Designing a minibinder against a Micrococcaceae arginase family protein

The target is an arginase family protein from Micrococcaceae.

Target sequence: MTRGWGLQLVVPLWQGSNEPGIASGAERLAEMVEQSGLRRRVDPDLGSNEECPVGEDSSLIKGRPAVEEHLNEANGILRSLAPRSVLTLGGDCAVEVAPISHLAAIHPELRVVWIDAHADLNTPESSPSGLAHGMPLRTVLGEGDAELVPATTVLPDRVALVGTRSIDKPEQEFIEAHGLRVLSPRHLRQDPGSLAEFVDSWLPEGAPLYVHLDLDVLDPEVWPAVALPEPDGLDVPALVAAIDSLQDRGDVVGVGITEYVPEVRHDPSTLRPVLHSLGIGLHDR

Starting binder: DFDDFDDFDLFDFSGFSAEEILNDRRLAFYMARRFLNWIQDNYNFKEVFANEEDTDEILVELLEEYQEDGGLKPYPLKDEKELVKKFKRIFRKQ

The predicted pose of the binder on its target:
Amino acid sequence: MTRGWGLQLVVPLWQGSNEPGIASGAERLAEMVEQSGLRRRVDPDLGSNEECPVGEDSSLIKGRPAVEEHLNEANGILRSLAPRSVLTLGGDCAVEVAPISHLAAIHPELRVVWIDAHADLNTPESSPSGLAHGMPLRTVLGEGDAELVPATTVLPDRVALVGTRSIDKPEQEFIEAHGLRVLSPRHLRQDPGSLAEFVDSWLPEGAPLYVHLDLDVLDPEVWPAVALPEPDGLDVPALVAAIDSLQDRGDVVGVGITEYVPEVRHDPSTLRPVLHSLGIGLHDR
Amino acid sequence: DFDDFDDFDLFDFSGFSAEEILNDRRLAFYMARRFLNWIQDNYNFKEVFANEEDTDEILVELLEEYQEDGGLKPYPLKDEKELVKKFKRIFRKQ
């Protein structure tokens, strides 16, 4: 089950969420995860941009310069090394723009599963908060800030949302307009077979797959160590079953783990079966 | 009870006190979602959230309008300010 990765990318970006503890999350994940190949850490010199101020560059994105500099450095590493598979240890969800775009260019049939309590489908214009971590899926679909939208984008029919339970009106409109598939935690709890039917209908056998995992997809009674705990999430068995169904069908070429706030009291061992199901090698406790 | 929120679009949230909302994270979350949806139906919400310093006052005024529409009971201004702070934190990934 454990696999190697062409690159492990550690991206301690927190300015997309305005939650500094998320940078510690990336570092803690890097400590848990065995390095089984190349590993690179994104660490741009932000200077005054390290804070998360309202953008003075006419941007609707708070902290946009820090987000842009992290993504630019990540893209530079990805371009230089050209890995065919990437494990990304985030950081907030805005980190995902770089590895997804890179892998979409390498794997033209790439599908993306967004395992997250949130849809992350806002634009800068539709976002109430102005925080980039609520936008990255919309950004990889080609809509958003002109400097953050990547060169290679993903088509809406190549995206599915799993565990989603917090969707605002502009995001719902986008989902309906493009027929995006969404499996809520309630639906998954009430009909466990629905995931297998979903995977069979949406994911061609052997298709290249990117798995985005925001840890806030888990119920906060199970995993409280996130910035934005949302009620009525998944438990570990349900999340592992979802990941196993995806692994049985697709060829996972990328994984992103995001939104970990280790300063919140929790049991880190709860995450181990989830990471293991993704093929991630872990150090002994 | 929390099981009553499985179909939150049909659940009547208007009867809760400010104290009940402030002390129950699950209730606060679903009421924040209802309020944000109402804002999105009635306003250009990007303009509502455009200036961080003004957002709390604007949200208090919108909360009072939401109360007039029957979304919540009227509350004293002190409780309205506390509710807005809690709802704003919930909105952060929106």

All structures and outcomes described here are computed predictions rather than measurements.

What does F29Q do in binder helix 3, where Phe29 rests against target Ser166, Glu230 and Pro231? It comes out far behind the starting design in the prediction. The variant cannot be placed reliably, so lost ring packing is only a possible cause.

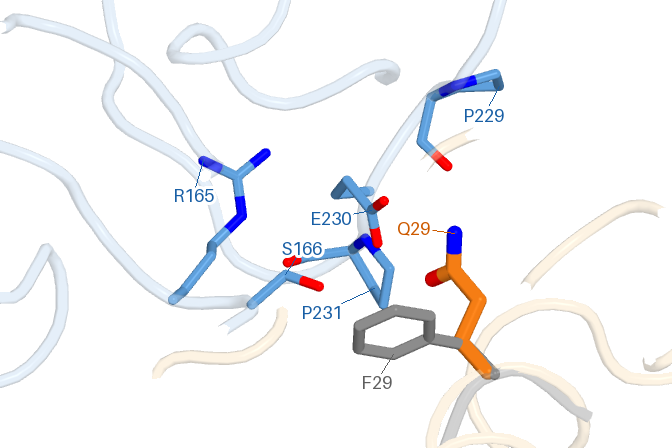
F29Q is overlaid on the earlier pose near target Ser166, Glu230 and Pro231, with the old side chain gray, the new one orange and the target's residues blue. The close-ups each come from a single predicted structure, whose polar contacts are dashed; only those that persist from model to model count as bonds in the text.

Also in helix 3, binder Leu36 lies against target Pro128; how does L36Y fare? It is expected to hurt greatly. Again the binding position is uncertain, though tyrosine may be too bulky for the space.

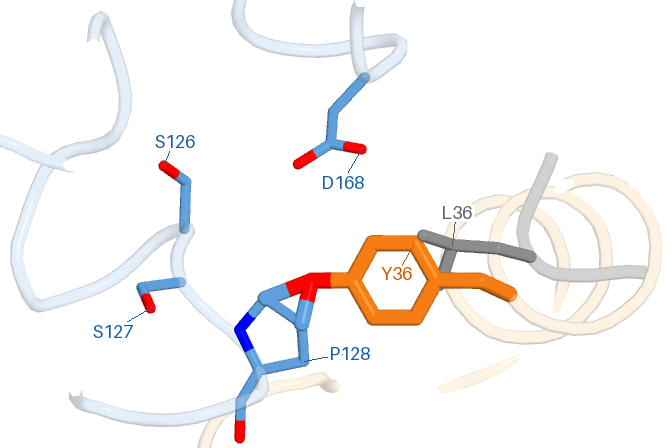
L36Y is shown with target Ser126, Ser127, Pro128 and Asp168.

What about D7N, which neutralizes a binder loop residue that grazes target Arg186? The prediction is about level, and the starting design stays. Asn7 has no lasting target contact, and the aspartate probably contributes little in this design.

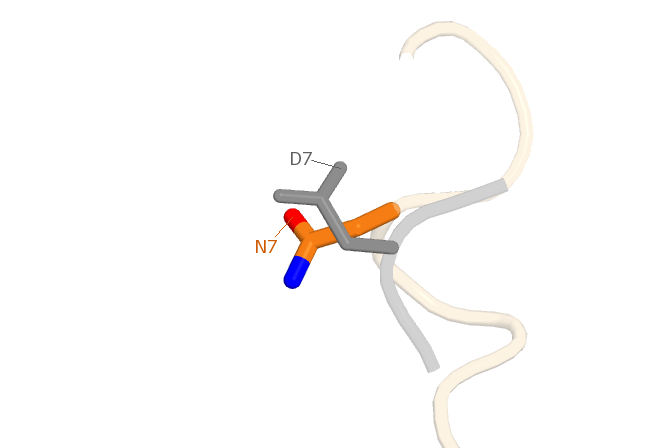
D7N is shown with the old binder overlaid on the new pose and no target residue nearby.

Binder Asp6 in helix 1 has no regular target contact, while Gln40 in helix 3 touches target Lys169 and Pro170 and hydrogen-bonds to the Lys169 backbone. What follows from D6N with Q40Y? The pair comes out ahead in the prediction and becomes the best design so far. Tyr40 spans target Asp168, Lys169 and Pro170 and hydrogen-bonds to the Ser126 backbone. Binder Asn6 finds no partner, but Phe5 gains packing on target Gln172, Ile175 and Val182. Broader aromatic contact may explain the gain, though neither change is tested alone.

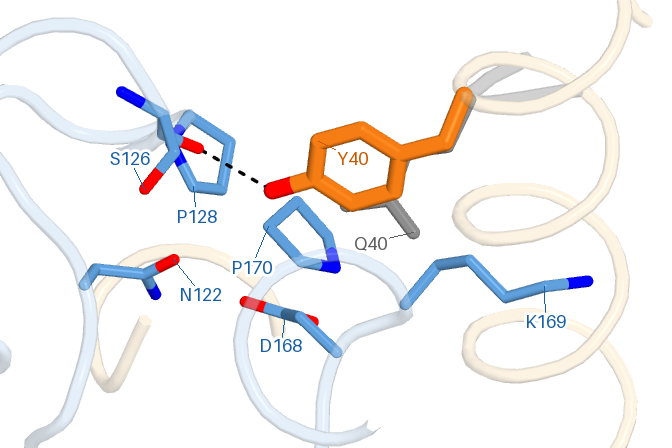
Q40Y is shown with target Ser126, Asp168, Lys169 and Pro170.

In binder helix 6, Phe91 brushes target Pro128 and Ser129, and Arg92 hydrogen-bonds with target Ser17, Asn18 and His133. How do F91S and R92Y fare together? Predicted binding hardly moves, and neither is kept. Ser91 has no stable contact and Tyr92 only skims target Ser129, suggesting that the arginine's bonds are dispensable or their loss is offset.

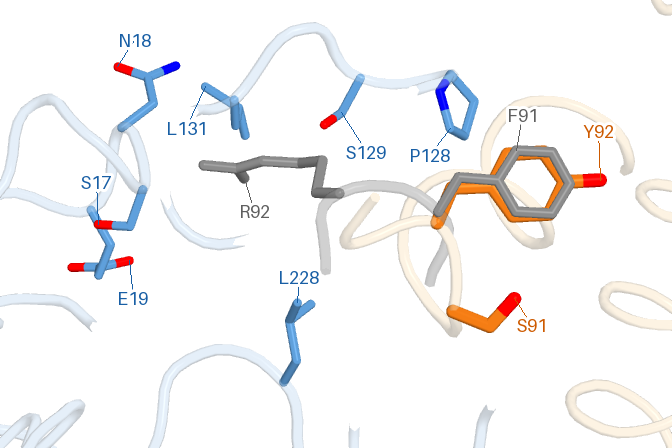
F91S and R92Y are shown with target Ser17, Asn18, Pro128 and Ser129.

The binder's terminal Gln94 touches target Pro128 and Asp168, and its backbone hydrogen-bonds to Asn122 and Ser127. What does Q94R do? By the model, this variant is more likely to bind, and it is carried forward. Arg94 keeps those contacts and adds a hydrogen bond to target Ser166 and salt bridges to Asp168 and Glu230. A long, positive side chain appears to suit this acidic patch.

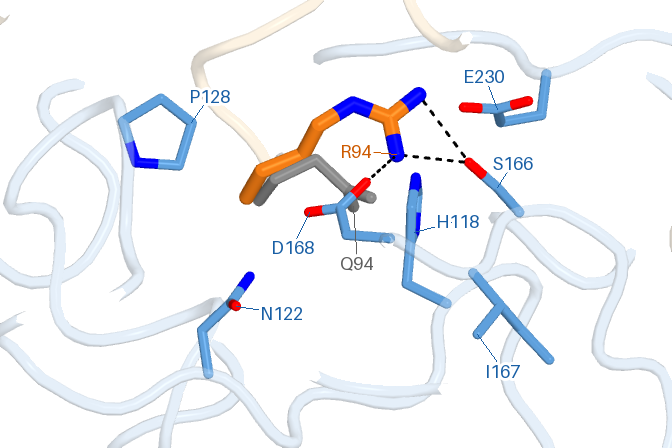
Q94R is shown with target Asn122, Ser166, Asp168 and Glu230.

What happens when F49W enlarges the ring in binder helix 4 that sits on target Pro128? The prediction is essentially unchanged, so Phe49 stays. Tryptophan makes only glancing contact with target Ser127 and Pro128, so its extra surface seems to go unused.

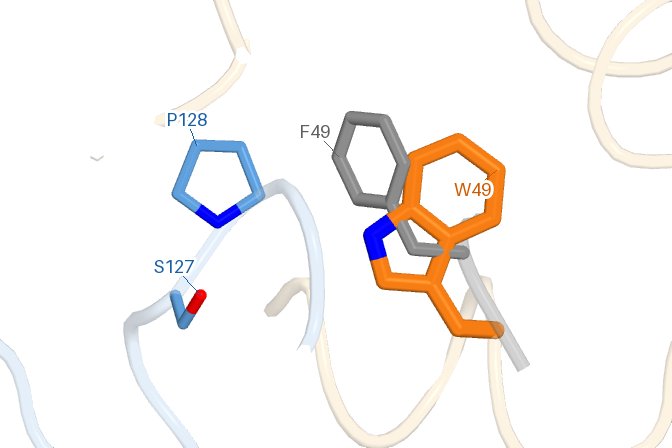
F49W is shown with target Ser127 and Pro128.

Binder Phe2 in helix 1 leans on target Gln172 and Glu176; what does F2Y bring? It falls behind the best design so far in the prediction. Tyr2 only brushes target Gln172 and Val182, suggesting that in this setting the added hydroxyl finds no partner to repay the lost packing.

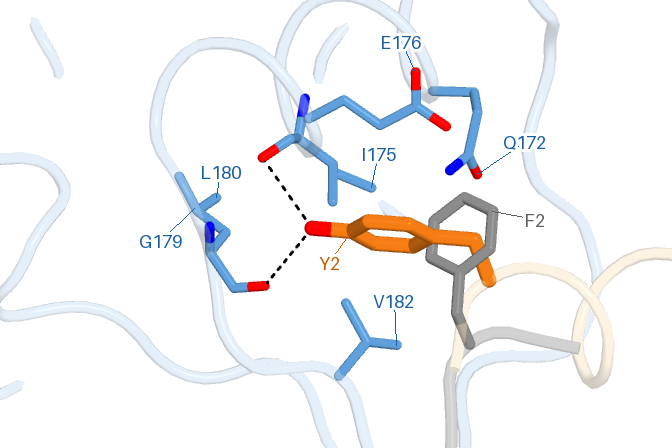
F2Y is shown with target Gln172, Glu176 and Val182.

In binder helix 3, Arg25 grazes target Pro220, Pro229 and Pro231, while Phe29 now covers target Leu228 through Pro231. How does R25G with F29Y compare? The model makes it far less likely to bind. Gly25 loses touch, and Tyr29 hydrogen-bonds to target Ser166 and Glu230 but leaves Leu228 and Pro229. Lost nonpolar packing, a helix loosened by glycine, or both could be responsible.

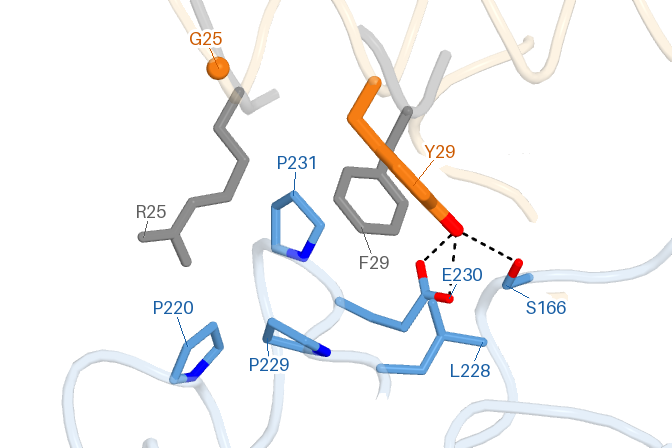
R25G and F29Y are shown with target Ser166, Pro220 and Leu228 through Pro231.

What is the effect of I90M in binder helix 6, where isoleucine only just reaches target Leu228? The change is expected to hurt. Met90 has no persistent contact, while binder Arg92 and Lys93 gain packing on target Leu228 and binder Phe2 loses it on target Gln172. These shifts do not clearly explain the result.

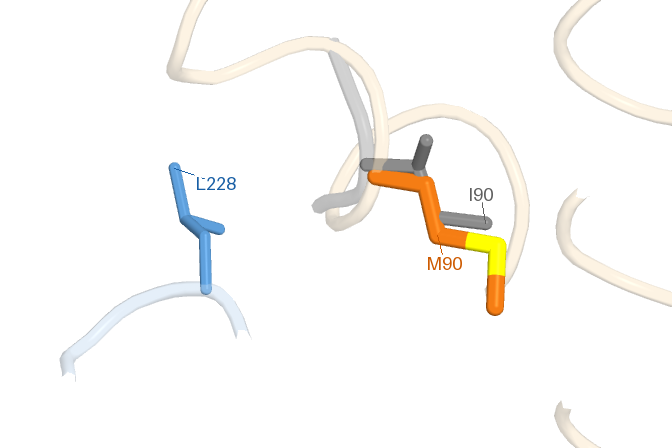
I90M is shown with target Leu228.

Suppose I90L changes that same lightly touching residue while R94H replaces the binder arginine bridging target Asp168 and Glu230; what then? This step comes out behind in the prediction. Leu90 makes no regular contact, and His94 hydrogen-bonds to target Ser166 and Asp168 but forms neither salt bridge. A shorter, mostly neutral histidine may suit the patch less well, though I90L could share the cost.

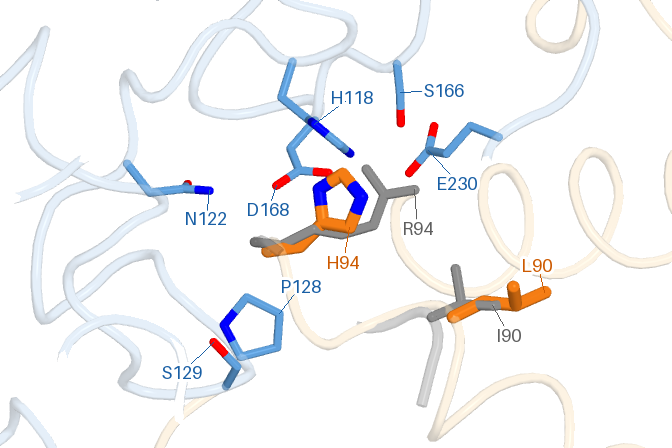
R94H and I90L are shown with target Pro128, Ser166, Asp168 and Glu230.

Binder Phe5 in helix 1 rests on target Ile167 and Val182, binder Asp7 now forms a salt bridge with target Arg186, and binder Phe29 covers target Leu228 through Pro231. How do F5Y, D7N and F29Q fare together? By the model, binding is less likely. Tyr5 keeps its packing and adds target Gln172, Asn7 scarcely reaches Arg186, and Gln29 only hydrogen-bonds to the Pro229 backbone. The lost ring and salt bridge are plausible causes, but their effects cannot be separated.

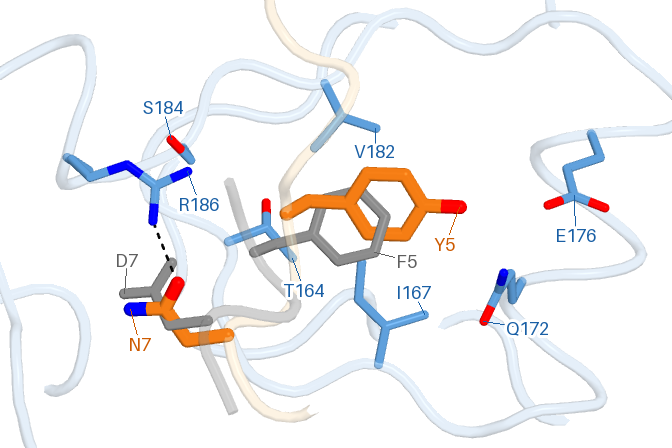
F5Y and D7N are shown with target Ile167, Gln172, Val182 and Arg186.

What if F29G, D41E and R94Y are combined, altering the binder's ring on target Leu228 through Pro231, its helix 3 salt bridge to target Lys169, and its terminal bridges to target Asp168 and Glu230? The prediction is roughly a tie, and none is kept. Gly29 loses contact and Glu41 merely grazes Lys169. However, Tyr94 lies against target Pro128 and Ser166 through Asp168, and binder Arg33 gains bonds to target Ser166 and Glu230, which may compensate.

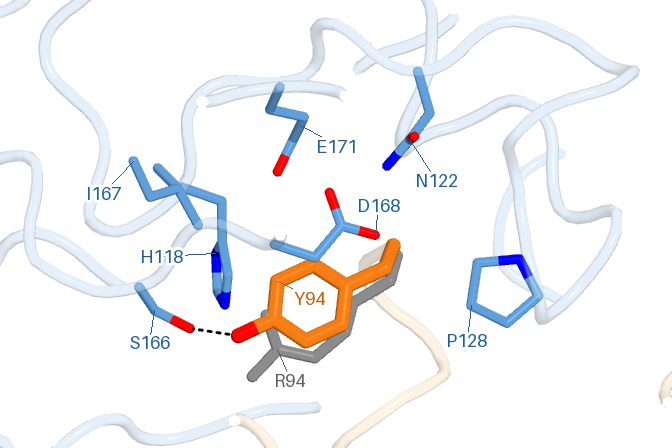
R94Y is shown with target Pro128, Ser166, Ile167 and Asp168.

Binder Phe2 touches target Gln172 and Glu176, binder Asp7 pairs with target Arg186, and Leu77 in binder helix 6 has no stable target contact. What comes of F2Y, D7N and L77E together? They come out far ahead in the prediction, giving a new best design so far. Tyr2 hydrogen-bonds to the backbone of target Ile167 and lies along Ile167 through Lys169 and Gln172. Binder Asn7 hydrogen-bonds to target Arg186, binder Asp9 forms a salt bridge with it, and Glu77 stays off the interface. Binder Phe5 and Asn6 also gain packing, so the whole N-terminal segment may settle more snugly. F2Y alone falls behind and D7N alone is neutral in the starting design, so the gain may depend on the combination or on L77E, which is never isolated.

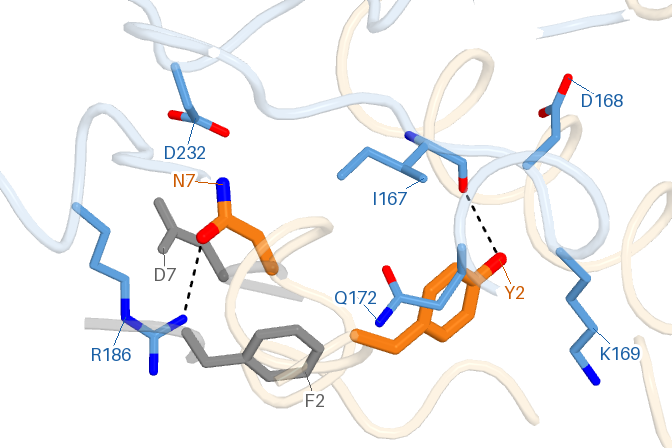
F2Y and D7N are shown near target Ile167, Gln172 and Arg186, with the old binder overlaid on the new pose.

How do F5Y and F16Y fare, given that binder Phe5 now touches target Ile167, Val182 and His187, while the binder's loop residue Phe16 has no target partner? They are expected to hurt. Tyr5 loses the His187 contact and Tyr16 gains none. The hydroxyl may fit poorly at position 5, although an effect of F16Y within the binder is also possible.

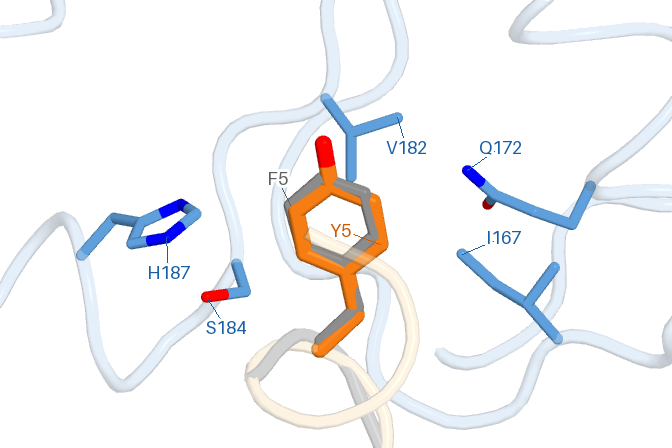
F5Y is shown with target Ile167, Val182 and His187.

What does E57D do, shortening a residue in binder helix 5 that has no regular target contact? The variant is less likely to bind, by the model. Asp57 also lacks a target partner. Binder Phe29 loses its contact with target Pro229, but nothing in the contacts shows why.

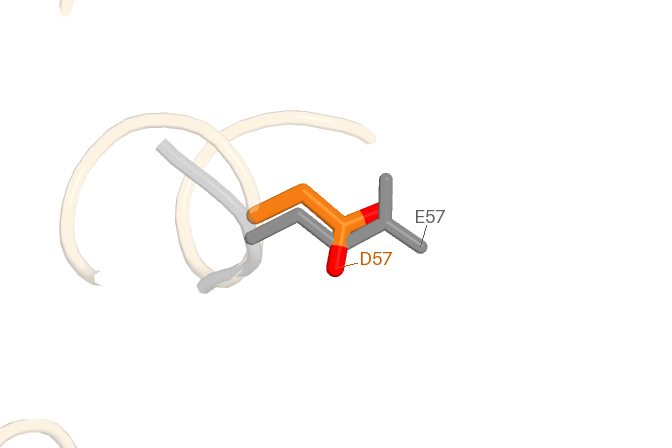
E57D is shown with no target residue close enough to draw.

Binder Tyr2 lies along target Ile167 through Lys169 and Gln172, while Arg89 in binder helix 6 pairs with target Glu19 and hydrogen-bonds to the Ala227 backbone. What follows from Y2A with R89Y? The pair comes out behind in the prediction. Ala2 loses contact, and binder residues 5 to 7 shed interactions too. Tyr89 keeps the backbone bond and touches target Leu228 but lacks the salt bridge. Tyr2 may steady its segment, though either change could account for the drop.

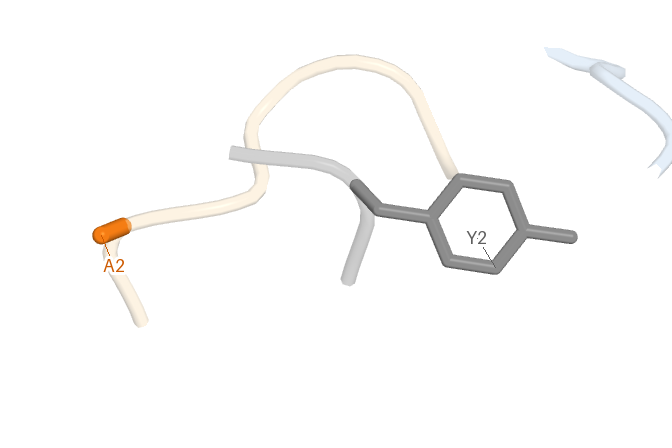
Y2A is shown with the old binder overlaid on the new pose and no target residue nearby.

The best design overall carries F2Y, D6N, D7N, Q40Y, L77E and Q94R. It comes out far ahead of the start in the prediction, with a confidently modelled interface.

Final binder: DYDDFNNFDLFDFSGFSAEEILNDRRLAFYMARRFLNWIYDNYNFKEVFANEEDTDEILVELLEEYQEDGGLKPYPEKDEKELVKKFKRIFRKR

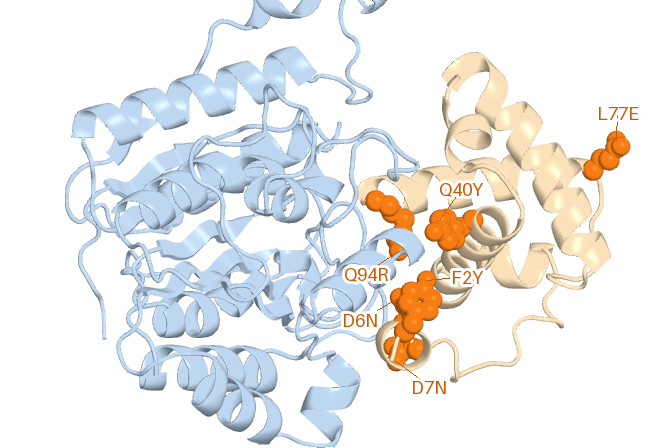
The final complex is shown with the target pale blue, the binder pale orange and the changed side chains as orange spheres.

The predictions favor aromatic binder residues against the target's surface: Phe29 on Leu228 through Pro231, Tyr40 on Lys169 and Pro170, and Phe5 on Ile167, Val182 and His187. They favor binder Tyr2 at the target's Ile167 backbone when Asn7 and Glu77 accompany it, with polar and acidic binder residues around target Arg186. Acidic target sites are matched by long, positive side chains, most clearly binder Arg94 at Asp168 and Glu230. Binder Lys93 likewise meets target Asp116, Asp120, Asp214 and Asp216, though no step tests it. Around target Pro128, binder Leu36, Phe45 and Phe49 supply nonpolar packing, and enlarging position 36 or 49 brings no predicted gain.

The predictions argue against glutamine at binder position 29, tyrosine at 36, methionine at 90, aspartate at 57 and F2Y on its own. Tyrosine at 5 or 29, glycine at 25, alanine at 2 and histidine at 94 also look unfavorable, though each is tried only alongside other changes.